Engineer: The target is large ribosomal subunit protein uL30 from Xanthomonadales: MAKTKATAAKTIRVRLFKSINGCQERHRVSVRALGLRKLNDVRELVDSPSVRGLVNQVSYLVRIEESA

The starting antibody Fv, numbered sequentially along each chain, is: VH: EVQLVQSGAEVKKPGSSVKVSCKASGGNFLLYMISWVRQAPGQGLEWMGVIMPVYGKTNYAQKFQGRVTITADESTSTAYMELSSLRSEDTAVYYCARLHPLYDYLDYWGQGTLVTVSS VL: NFMLTQPHSVSESPGKTVTISCTRSSGSIESNILQWYQQRPGSAPTTVIYEYSKRPSGVPDRFSGSIDSSSNSASLTISGLKTEDEADYYCQSVEGYDLYSVFGGGTKLTVL

In silico complex, binder last:
Amino acid sequence: MAKTKATAAKTIRVRLFKSINGCQERHRVSVRALGLRKLNDVRELVDSPSVRGLVNQVSYLVRIEESA
Amino acid sequence: EVQLVQSGAEVKKPGSSVKVSCKASGGNFLLYMISWVRQAPGQGLEWMGVIMPVYGKTNYAQKFQGRVTITADESTSTAYMELSSLRSEDTAVYYCARLHPLYDYLDYWGQGTLVTVSS
Amino acid sequence: NFMLTQPHSVSESPGKTVTISCTRSSGSIESNILQWYQQRPGSAPTTVIYEYSKRPSGVPDRFSGSIDSSSNSASLTISGLKTEDEADYYCQSVEGYDLYSVFGGGTKLTVL
């Protein structure tokens, strides 16, 4: 009998470190979808390929920080 | 083009729960934020809560805190709203609606799901 | 933690101008983003104004929005009224970070 463990989703901590003003629309959409609205906003996000893809798309505005 | 299609009407007894689905198409569901809004017969719009699927965070109106659960399934592009401990006052049309990705107004609405709570 | 108060109903003749108010009970009307929705009977709402005064594509410019900090209110103004404007109108306040939202009680517009 295969046993499946419940696995808690891992998270990454992200920060908006640069203003989105003047950026391409698709990049502004990605930043807002990450829940980041104003400069220095921080979010704890599910660490998934989809989420990492969004972060990577806007890496010049958003950085991953180490969790405490 | 964005479309939101909701599950069909339901008749429920007091004290039970209802779960309404909202299937999104025509875009990248990961970028959607979905709000749930209800409207009792002859009454105004009442905001229930919102989900941001990217991090699974939900925020609820205080009135519904403890009774409402909003979830999303990225693999099926579907949001859900479950309301428990139903009362006759919960009889309403329940809408899902997408927040515009840049401006946070509700730009696409589902067709609505009538939930009738009968004694 | 606040309410948005709208008049229950307003009426005006075709071709005239009507203004619908939305007054915030506590805190500044400018603290949150404010939208306006139109709802015809049997239909889901549609947006006519966002961010206080901006129009989505396809909304006629006879719909306009404004804000008055001194009365802590927003207004939807519809000029050149048409019979098709007969509907319910709702203001909505949206908190910009966590997106908590409040609707006004709604205003029934009758075009006589």
């Amino acid at each position: 009998m295969a046993k499946t463990k419940a696995t808690a989703a891992k998270t990454i901590r992200v920060r908006l470190f640069k203003s989105i003003n003047g950026c391409q629309e698709r990049h502004r959409v990605s930043v807002r979808a990450l829940g980041l609205r104003k400069l220095n906003d921080v979010r704890e996000l599910v660490d998934s390929p989809s989420v990492r893809g969004l972060v990577n798309q806007v890496s010049y505005l958003v950085r991953i920080e180490e969790s405490a | 083009e964005v479309q939101l299609v909701q599950s069909g009407a339901e008749v429920k007894k007091p004290g039970s729960s209802v779960k309404v689905s909202c299937k999104a198409s025509g875009g990248n569901f990961l970028l959607y934020m979905i709000s749930w809004v209800r409207q009792a017969p002859g009454q105004g719009l009442e905001w229930m809560g919102v989900i941001m699927p990217v991090y699974g965070k939900t925020n609820y109106a205080q009135k519904f805190q403890g009774r409402v659960t909003i979830t999303a399934d990225e693999s099926t592009s579907t949001a859900y709203m479950e309301l428990s401990s139903l009362r006759s006052e919960d009889t309403a049309v329940y809408y899902c609606a997408r927040l515009h990705p840049l401006y946070d107004y509700l730009d696409y609405w589902g067709q609505g799901t009538l939930v009738t709570v009968s004694s | 933690n606040f309410m948005l108060t709208q008049p229950h109903s307003v009426s005006e003749s075709p071709g005239k101008t009507v203004t619908i108010s939305c007054t915030r009970s506590s805190g500044s009307i400018e603290s949150n983003i404010l939208q306006w929705y139109q709802q015809r009977p049997g239909s889901a709402p549609t947006t006519v104004i966002y961010e206080y005064s901006k129009r989505p594509s396809g909304v006629p410019d006879r719909f306009s929005g404004s804000i008055d900090s001194s009365s802590n209110s927003a207004s939807l103004t519809i000029s050149g009224l048409k019979t098709e404007d007969e509907a319910d109108y709702y203001c909505q306040s949206v908190e910009g970070y966590d997106l908590y939202s409040v609707f006004g009680g709604g205003t029934k517009l009758t075009v006589l």

Analyst: Every structure and binding outcome here is predicted, and none is measured.

Engineer: Consider heavy-chain Pro101 to Val with light-chain Tyr97 to Asp. Does that raise, lower or preserve binding?

Analyst: It lowers predicted binding. Light-chain Tyr97 lies against target Asp41 and Arg43 and hydrogen-bonds to Val42 and Arg43. Asp instead touches target Arg37 and pairs with Lys38, and the pose shifts. Heavy-chain Val101 keeps proline's contacts, so losing tyrosine is the likelier cause, though neither swap is isolated.

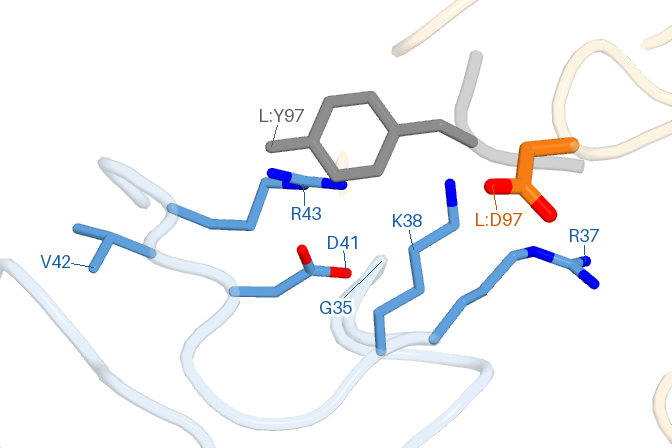
Light-chain Tyr97 (gray) to Asp (orange), with target residues including Lys38, Asp41 and Arg43 in blue. Each close-up shows one of several predicted models, with close polar atoms joined by dashes; a bond that most other predictions lack is treated as absent in the text.

Engineer: How does heavy-chain Leu31 to Thr alter the interaction?

Analyst: The modelled interaction is about as strong. Thr still touches target Val29 and Ala33 but no longer reaches Leu54, a contact that seems dispensable.

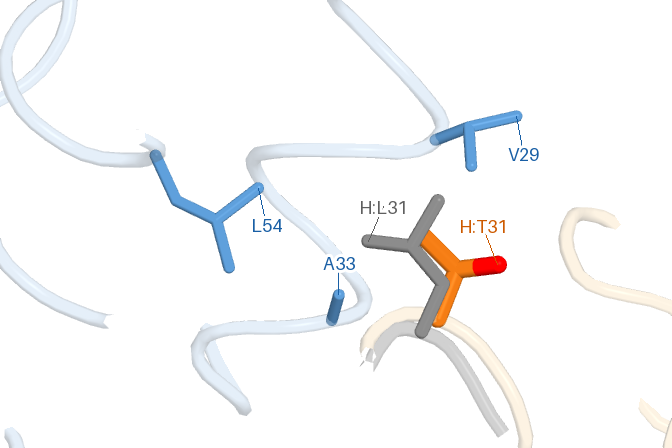
Heavy-chain Leu31 to Thr, beside target Val29, Ala33 and Leu54.

Engineer: Classify binding after heavy-chain Val54 to Ser: increased, decreased or unchanged.

Analyst: Essentially unchanged in the prediction. Nonpolar contact with target Ala33, Leu34 and Leu54 gives way to a hydrogen bond to the Ala33 backbone, perhaps an even trade.

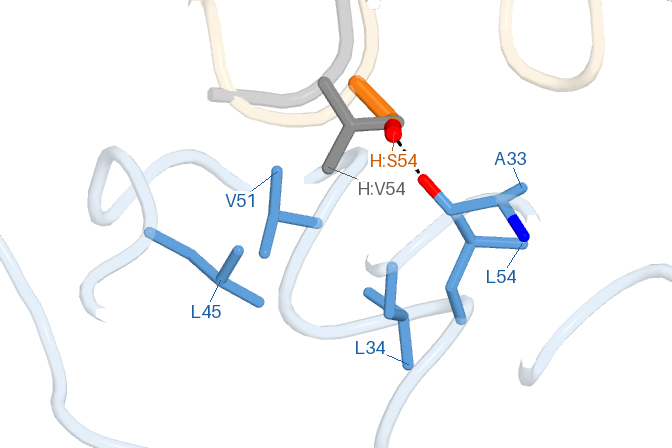
Heavy-chain Val54 to Ser, near target Ala33, Leu34 and Leu54.

Engineer: Is heavy-chain Met33 to Trp with light-chain Leu99 to Val worth pursuing?

Analyst: Not for predicted binding, which stays level, so the parent sequence stands. Met only grazes target Arg32 and Arg37, whereas Trp rests against Ala33, Gly35 and Arg37. Light-chain residue 99 just brushes target Arg37 either way. The added contact brings the pair no net gain.

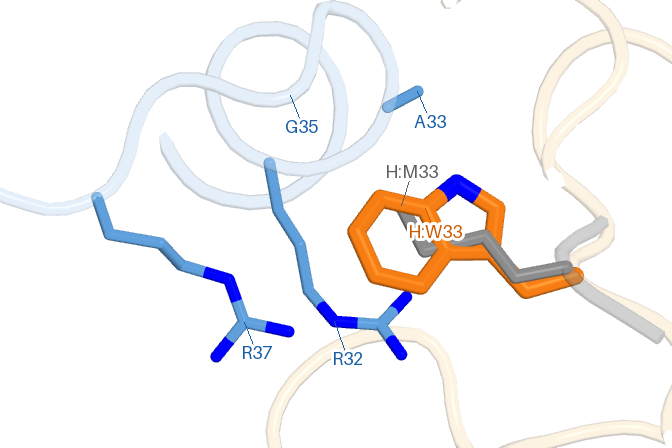
Heavy-chain Met33 to Trp, with target Ala33, Gly35 and Arg37.

Engineer: Up, down or flat: binding after heavy-chain Leu30 to Ile and Tyr55 to Leu?

Analyst: Up, by prediction, and this mutant becomes the parent sequence. Heavy-chain Ile30 keeps target Ser50 but loses Leu54. Heavy-chain Leu55 gives up tyrosine's hydrogen bond to target Arg43, still touches Arg43 and Leu45, and adds Leu34 and Gly35. Leucine may fit this largely nonpolar patch better, but either swap could be responsible.

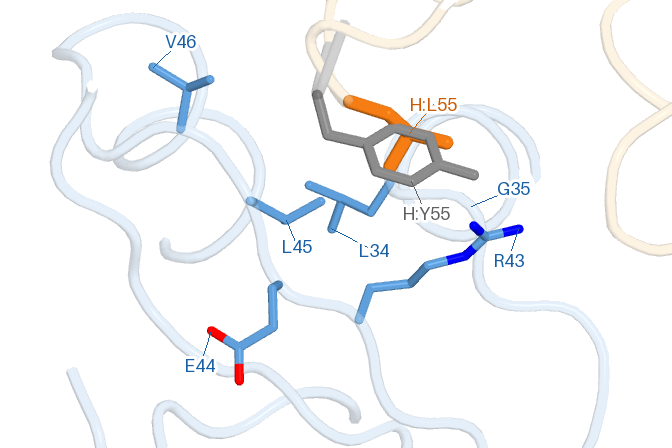
Heavy-chain Tyr55 to Leu, among target Leu34, Gly35, Arg43 and Leu45.

Engineer: Does heavy-chain Leu102 to Val raise, lower or preserve binding?

Analyst: It sharply lowers predicted binding. Leu spans Glu25, Arg28, Val29 and Arg32 on a target helix. Val keeps only the Glu25 contact and a backbone hydrogen bond to Arg32, probably being too short to cover that face.

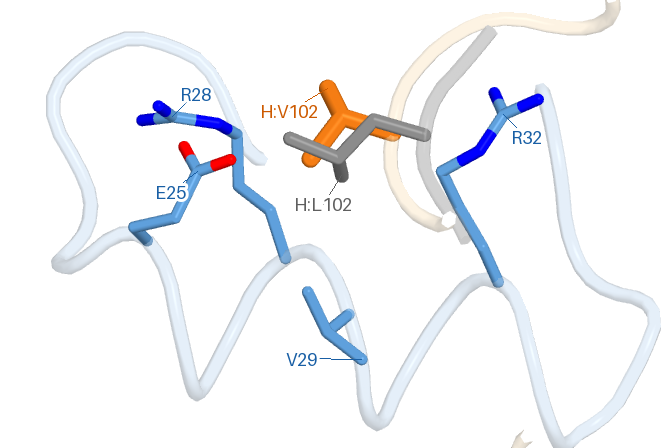
Heavy-chain Leu102 to Val, facing target Glu25, Arg28, Val29 and Arg32.

Engineer: How do heavy-chain Asp104 to Lys and light-chain Tyr97 to Trp together alter the interaction?

Analyst: The predicted interaction is greatly diminished, and the mutant cannot be placed reliably on the target. Heavy-chain Asp104 forms salt bridges with target Arg32 and Arg37, which would plausibly repel Lys. Trp may also disturb tyrosine's hydrogen bonds, so the blame cannot be divided.

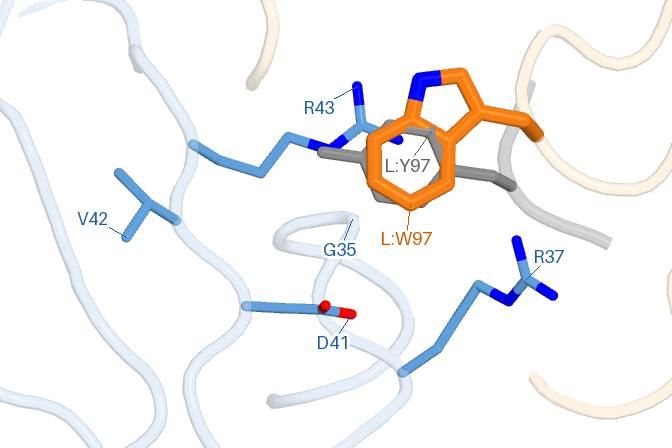
Light-chain Tyr97 to Trp, with target Asp41, Val42 and Arg43.

Engineer: Is binding increased, decreased or unchanged by light-chain Ser101 to Gly?

Analyst: Decreased, as computed. Neither residue makes lasting contact with the target, but light-chain Tyr97 loses its hydrogen bonds to target Val42 and Arg43 and picks up Arg37. Glycine's flexibility may unsettle the loop that positions the tyrosine.

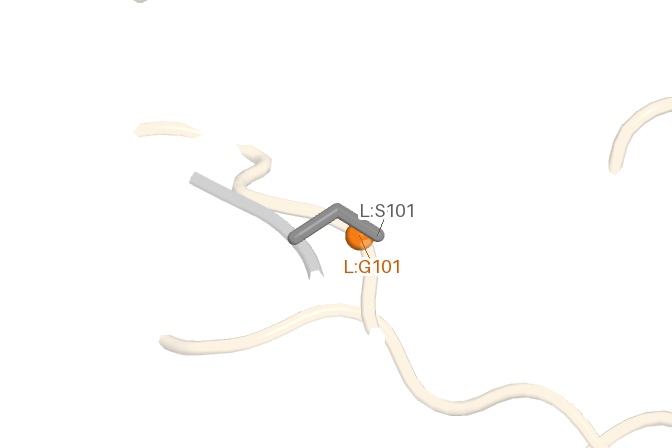
Light-chain Ser101 to Gly, with no target residue near enough to show.

Engineer: Is light-chain Tyr97 to Glu worth pursuing?

Analyst: No, it is expected to bind worse. The ring's packing and hydrogen bonds along the target strand vanish, and Glu sits near target Asp41, where the negative charges probably repel. Light-chain Asp98 also loses its salt bridge to target Arg43.

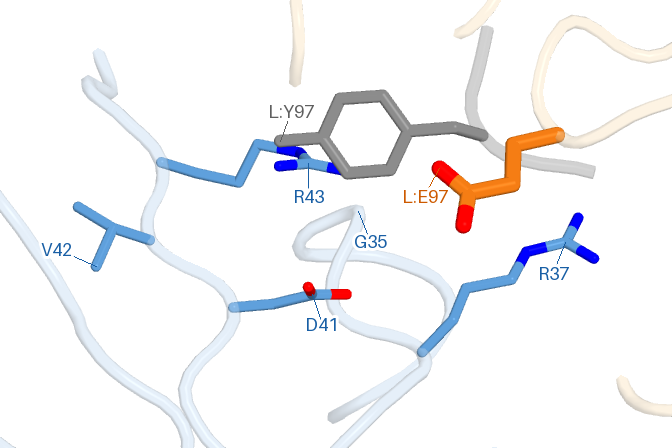
Light-chain Tyr97 to Glu, beside target Asp41, Val42 and Arg43.

Engineer: Up, down or flat after heavy-chain Leu102 to Trp?

Analyst: Predicted binding is far down. No dependable bound structure emerges, so the new contacts are unknown. The large ring may not fit where leucine meets the target helix.

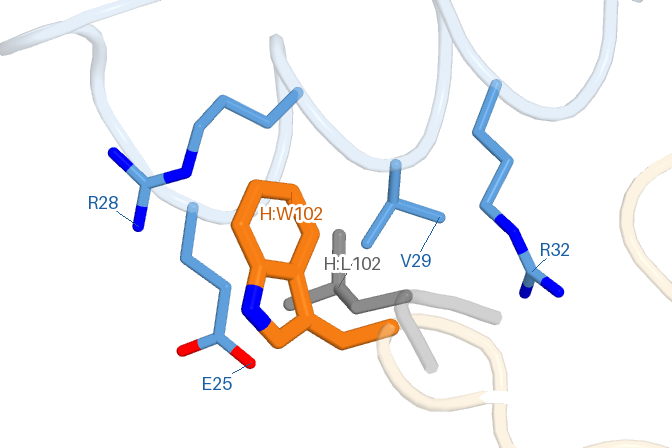
Heavy-chain Leu102 to Trp, with target Glu25, Arg28, Val29 and Arg32.

Engineer: Consider heavy-chain Pro101 to Glu. Does it raise, lower or preserve binding?

Analyst: It raises predicted binding and joins the parent sequence. Like Pro, Glu touches target Val29 and hydrogen-bonds to Arg32 through its backbone. The gains lie elsewhere, including backbone hydrogen bonds from heavy-chain Tyr103 to target Arg32 and from heavy-chain Val54 to target Val46. Removing proline's constraint may let the antibody settle better.

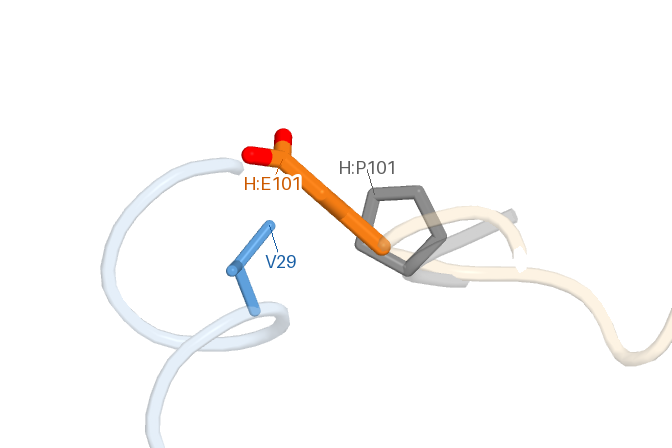
Heavy-chain Pro101 to Glu, next to target Val29.

Engineer: How does heavy-chain Leu102 to Arg alter the interaction?

Analyst: The modelled interaction is diminished. Arg gains a salt bridge to target Glu25 and a backbone hydrogen bond to Arg32, but loses packing against Arg28 and Val29 and brings positive charge near Arg28. Together with Val and Trp, this suggests the site favors leucine's size and nonpolar character.

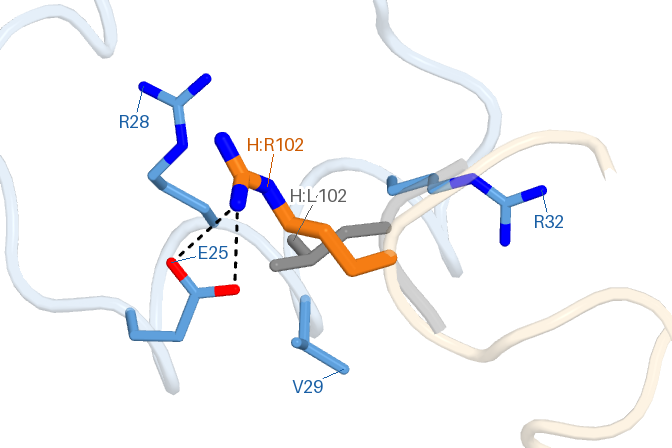
Heavy-chain Leu102 to Arg, near target Glu25, Arg28 and Val29.

Engineer: Classify the effect of heavy-chain Leu55 to Lys with heavy-chain Tyr103 to Gln.

Analyst: Predicted binding is greatly decreased. Lys replaces packing against target Arg43 and Leu45 with a like charge beside Arg43, which loses its bonds to light-chain Tyr97 and Asp98. Gln retains the backbone hydrogen bond to target Arg32, so suspicion falls on Lys, though the pair cannot establish that.

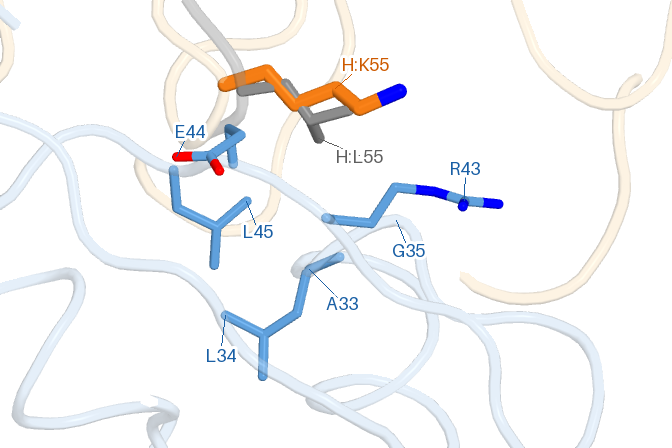
Heavy-chain Leu55 to Lys, with target Leu34, Arg43 and Leu45.

Engineer: Is heavy-chain Met33 to Ala with heavy-chain Glu101 to Pro worth pursuing?

Analyst: No, it is predicted to bind worse. Ala loses the contact Met now makes with target Ala33, while Pro keeps the same contacts as Glu. Heavy-chain Val54 also parts from target Leu34 and Leu45. Undoing the earlier Glu swap could explain the drop, leaving alanine's share uncertain.

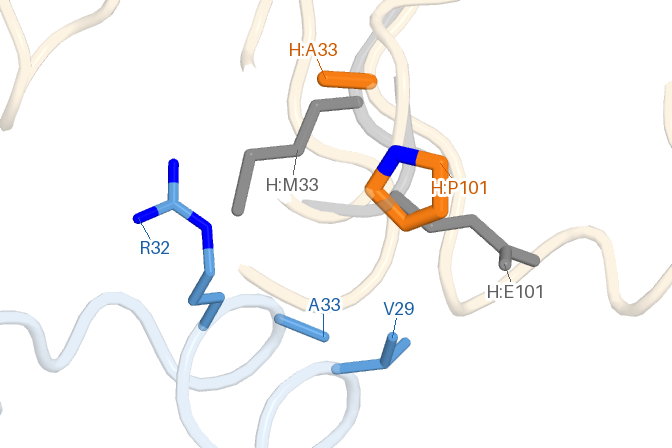
Heavy-chain Met33 to Ala and Glu101 to Pro, with target Val29, Arg32 and Ala33.

Engineer: Up, down or flat after heavy-chain Leu55 to Lys alone?

Analyst: Far down in the prediction. Again leucine's packing disappears, and target Arg43 loses its bonds to light-chain Tyr97 and Asp98. Lys does this without the Gln swap, probably by repelling an arginine that both chains hold.

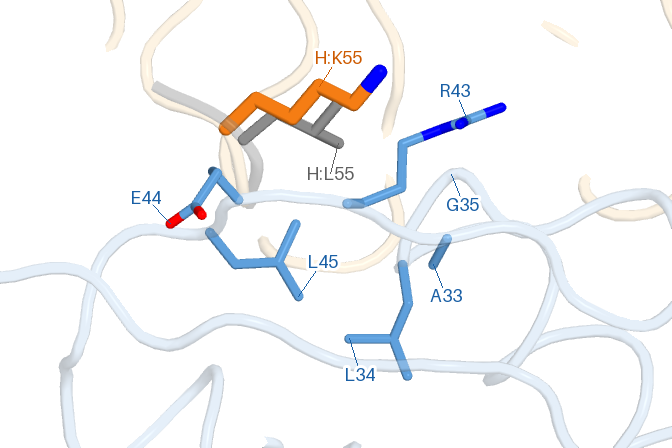
Heavy-chain Leu55 to Lys, beside target Arg43, Glu44 and Leu45.

Engineer: Does heavy-chain Val54 to Ala raise, lower or preserve binding?

Analyst: It raises computed binding and enters the parent sequence. Ala keeps target Leu34 and the backbone hydrogen bond with Val46, while shedding Ala33, Leu45 and Val51. Heavy-chain Leu55 regains target Leu34. A small side chain may seat the loop better, although the contacts do not fully explain the gain. The neutral Ser swap is also small, but polar and on an earlier parent sequence.

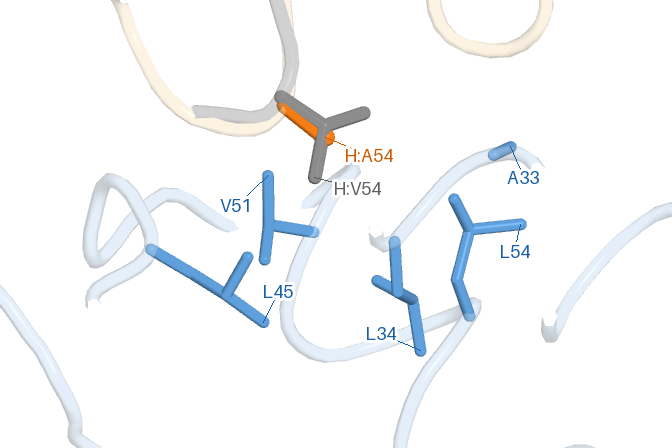
Heavy-chain Val54 to Ala, among target Ala33, Leu34, Leu45 and Val51.

Engineer: How does light-chain Gly96 to Ser alter the interaction?

Analyst: It leaves the predicted interaction much the same and is not kept. Both residues hydrogen-bond to target Arg37 through the backbone, so the side chain apparently adds little.

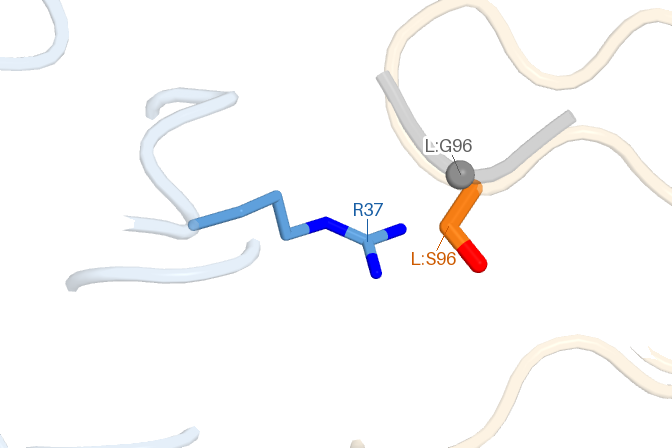
Light-chain Gly96 to Ser, next to target Arg37.

Engineer: Classify the effect of light-chain Asp98 to Tyr.

Analyst: Predicted binding is decreased. Asp forms a salt bridge with target Arg43, whereas uncharged Tyr finds no stable contact. Losing that charge pair is the likely cost.

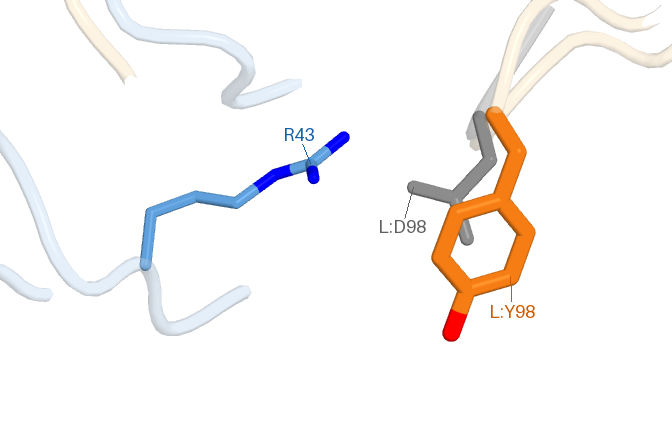
Light-chain Asp98 to Tyr, with target Arg43.

Engineer: Which design is best overall?

Analyst: The one carrying heavy-chain Leu30 to Ile, Val54 to Ala, Tyr55 to Leu and Pro101 to Glu. Its interface is confidently modelled, and it is predicted to bind far better than the start.

Its sequence is: VH: EVQLVQSGAEVKKPGSSVKVSCKASGGNFILYMISWVRQAPGQGLEWMGVIMPALGKTNYAQKFQGRVTITADESTSTAYMELSSLRSEDTAVYYCARLHELYDYLDYWGQGTLVTVSS VL: NFMLTQPHSVSESPGKTVTISCTRSSGSIESNILQWYQQRPGSAPTTVIYEYSKRPSGVPDRFSGSIDSSSNSASLTISGLKTEDEADYYCQSVEGYDLYSVFGGGTKLTVL

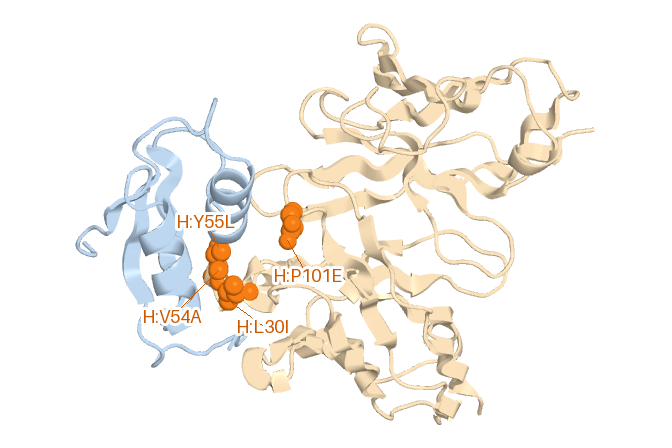
The whole final complex, with the target pale blue, the binder pale orange and side chains differing from the start as orange spheres.

Engineer: What does this target want from a binder?

Analyst: The predictions favor well-sized nonpolar side chains and partners for its arginines. On the heavy chain, that means Leu102 against the target helix, Leu55 between target Leu34 and Leu45, and a small Ala54. They also favor Glu over Pro at heavy-chain 101, in a loop whose backbone holds target Arg32, while heavy-chain Asp104 pairs with target Arg32 and Arg37. On the light chain, they favor aromatic Tyr97 along the target strand, acidic Asp98 opposite target Arg43, and Ser101, which probably supports their loop.

They argue against positive charge at heavy-chain 55, a shorter, bulkier or positive side chain at heavy-chain 102, an acid at light-chain 97, losing the acid at light-chain 98, and glycine at light-chain 101.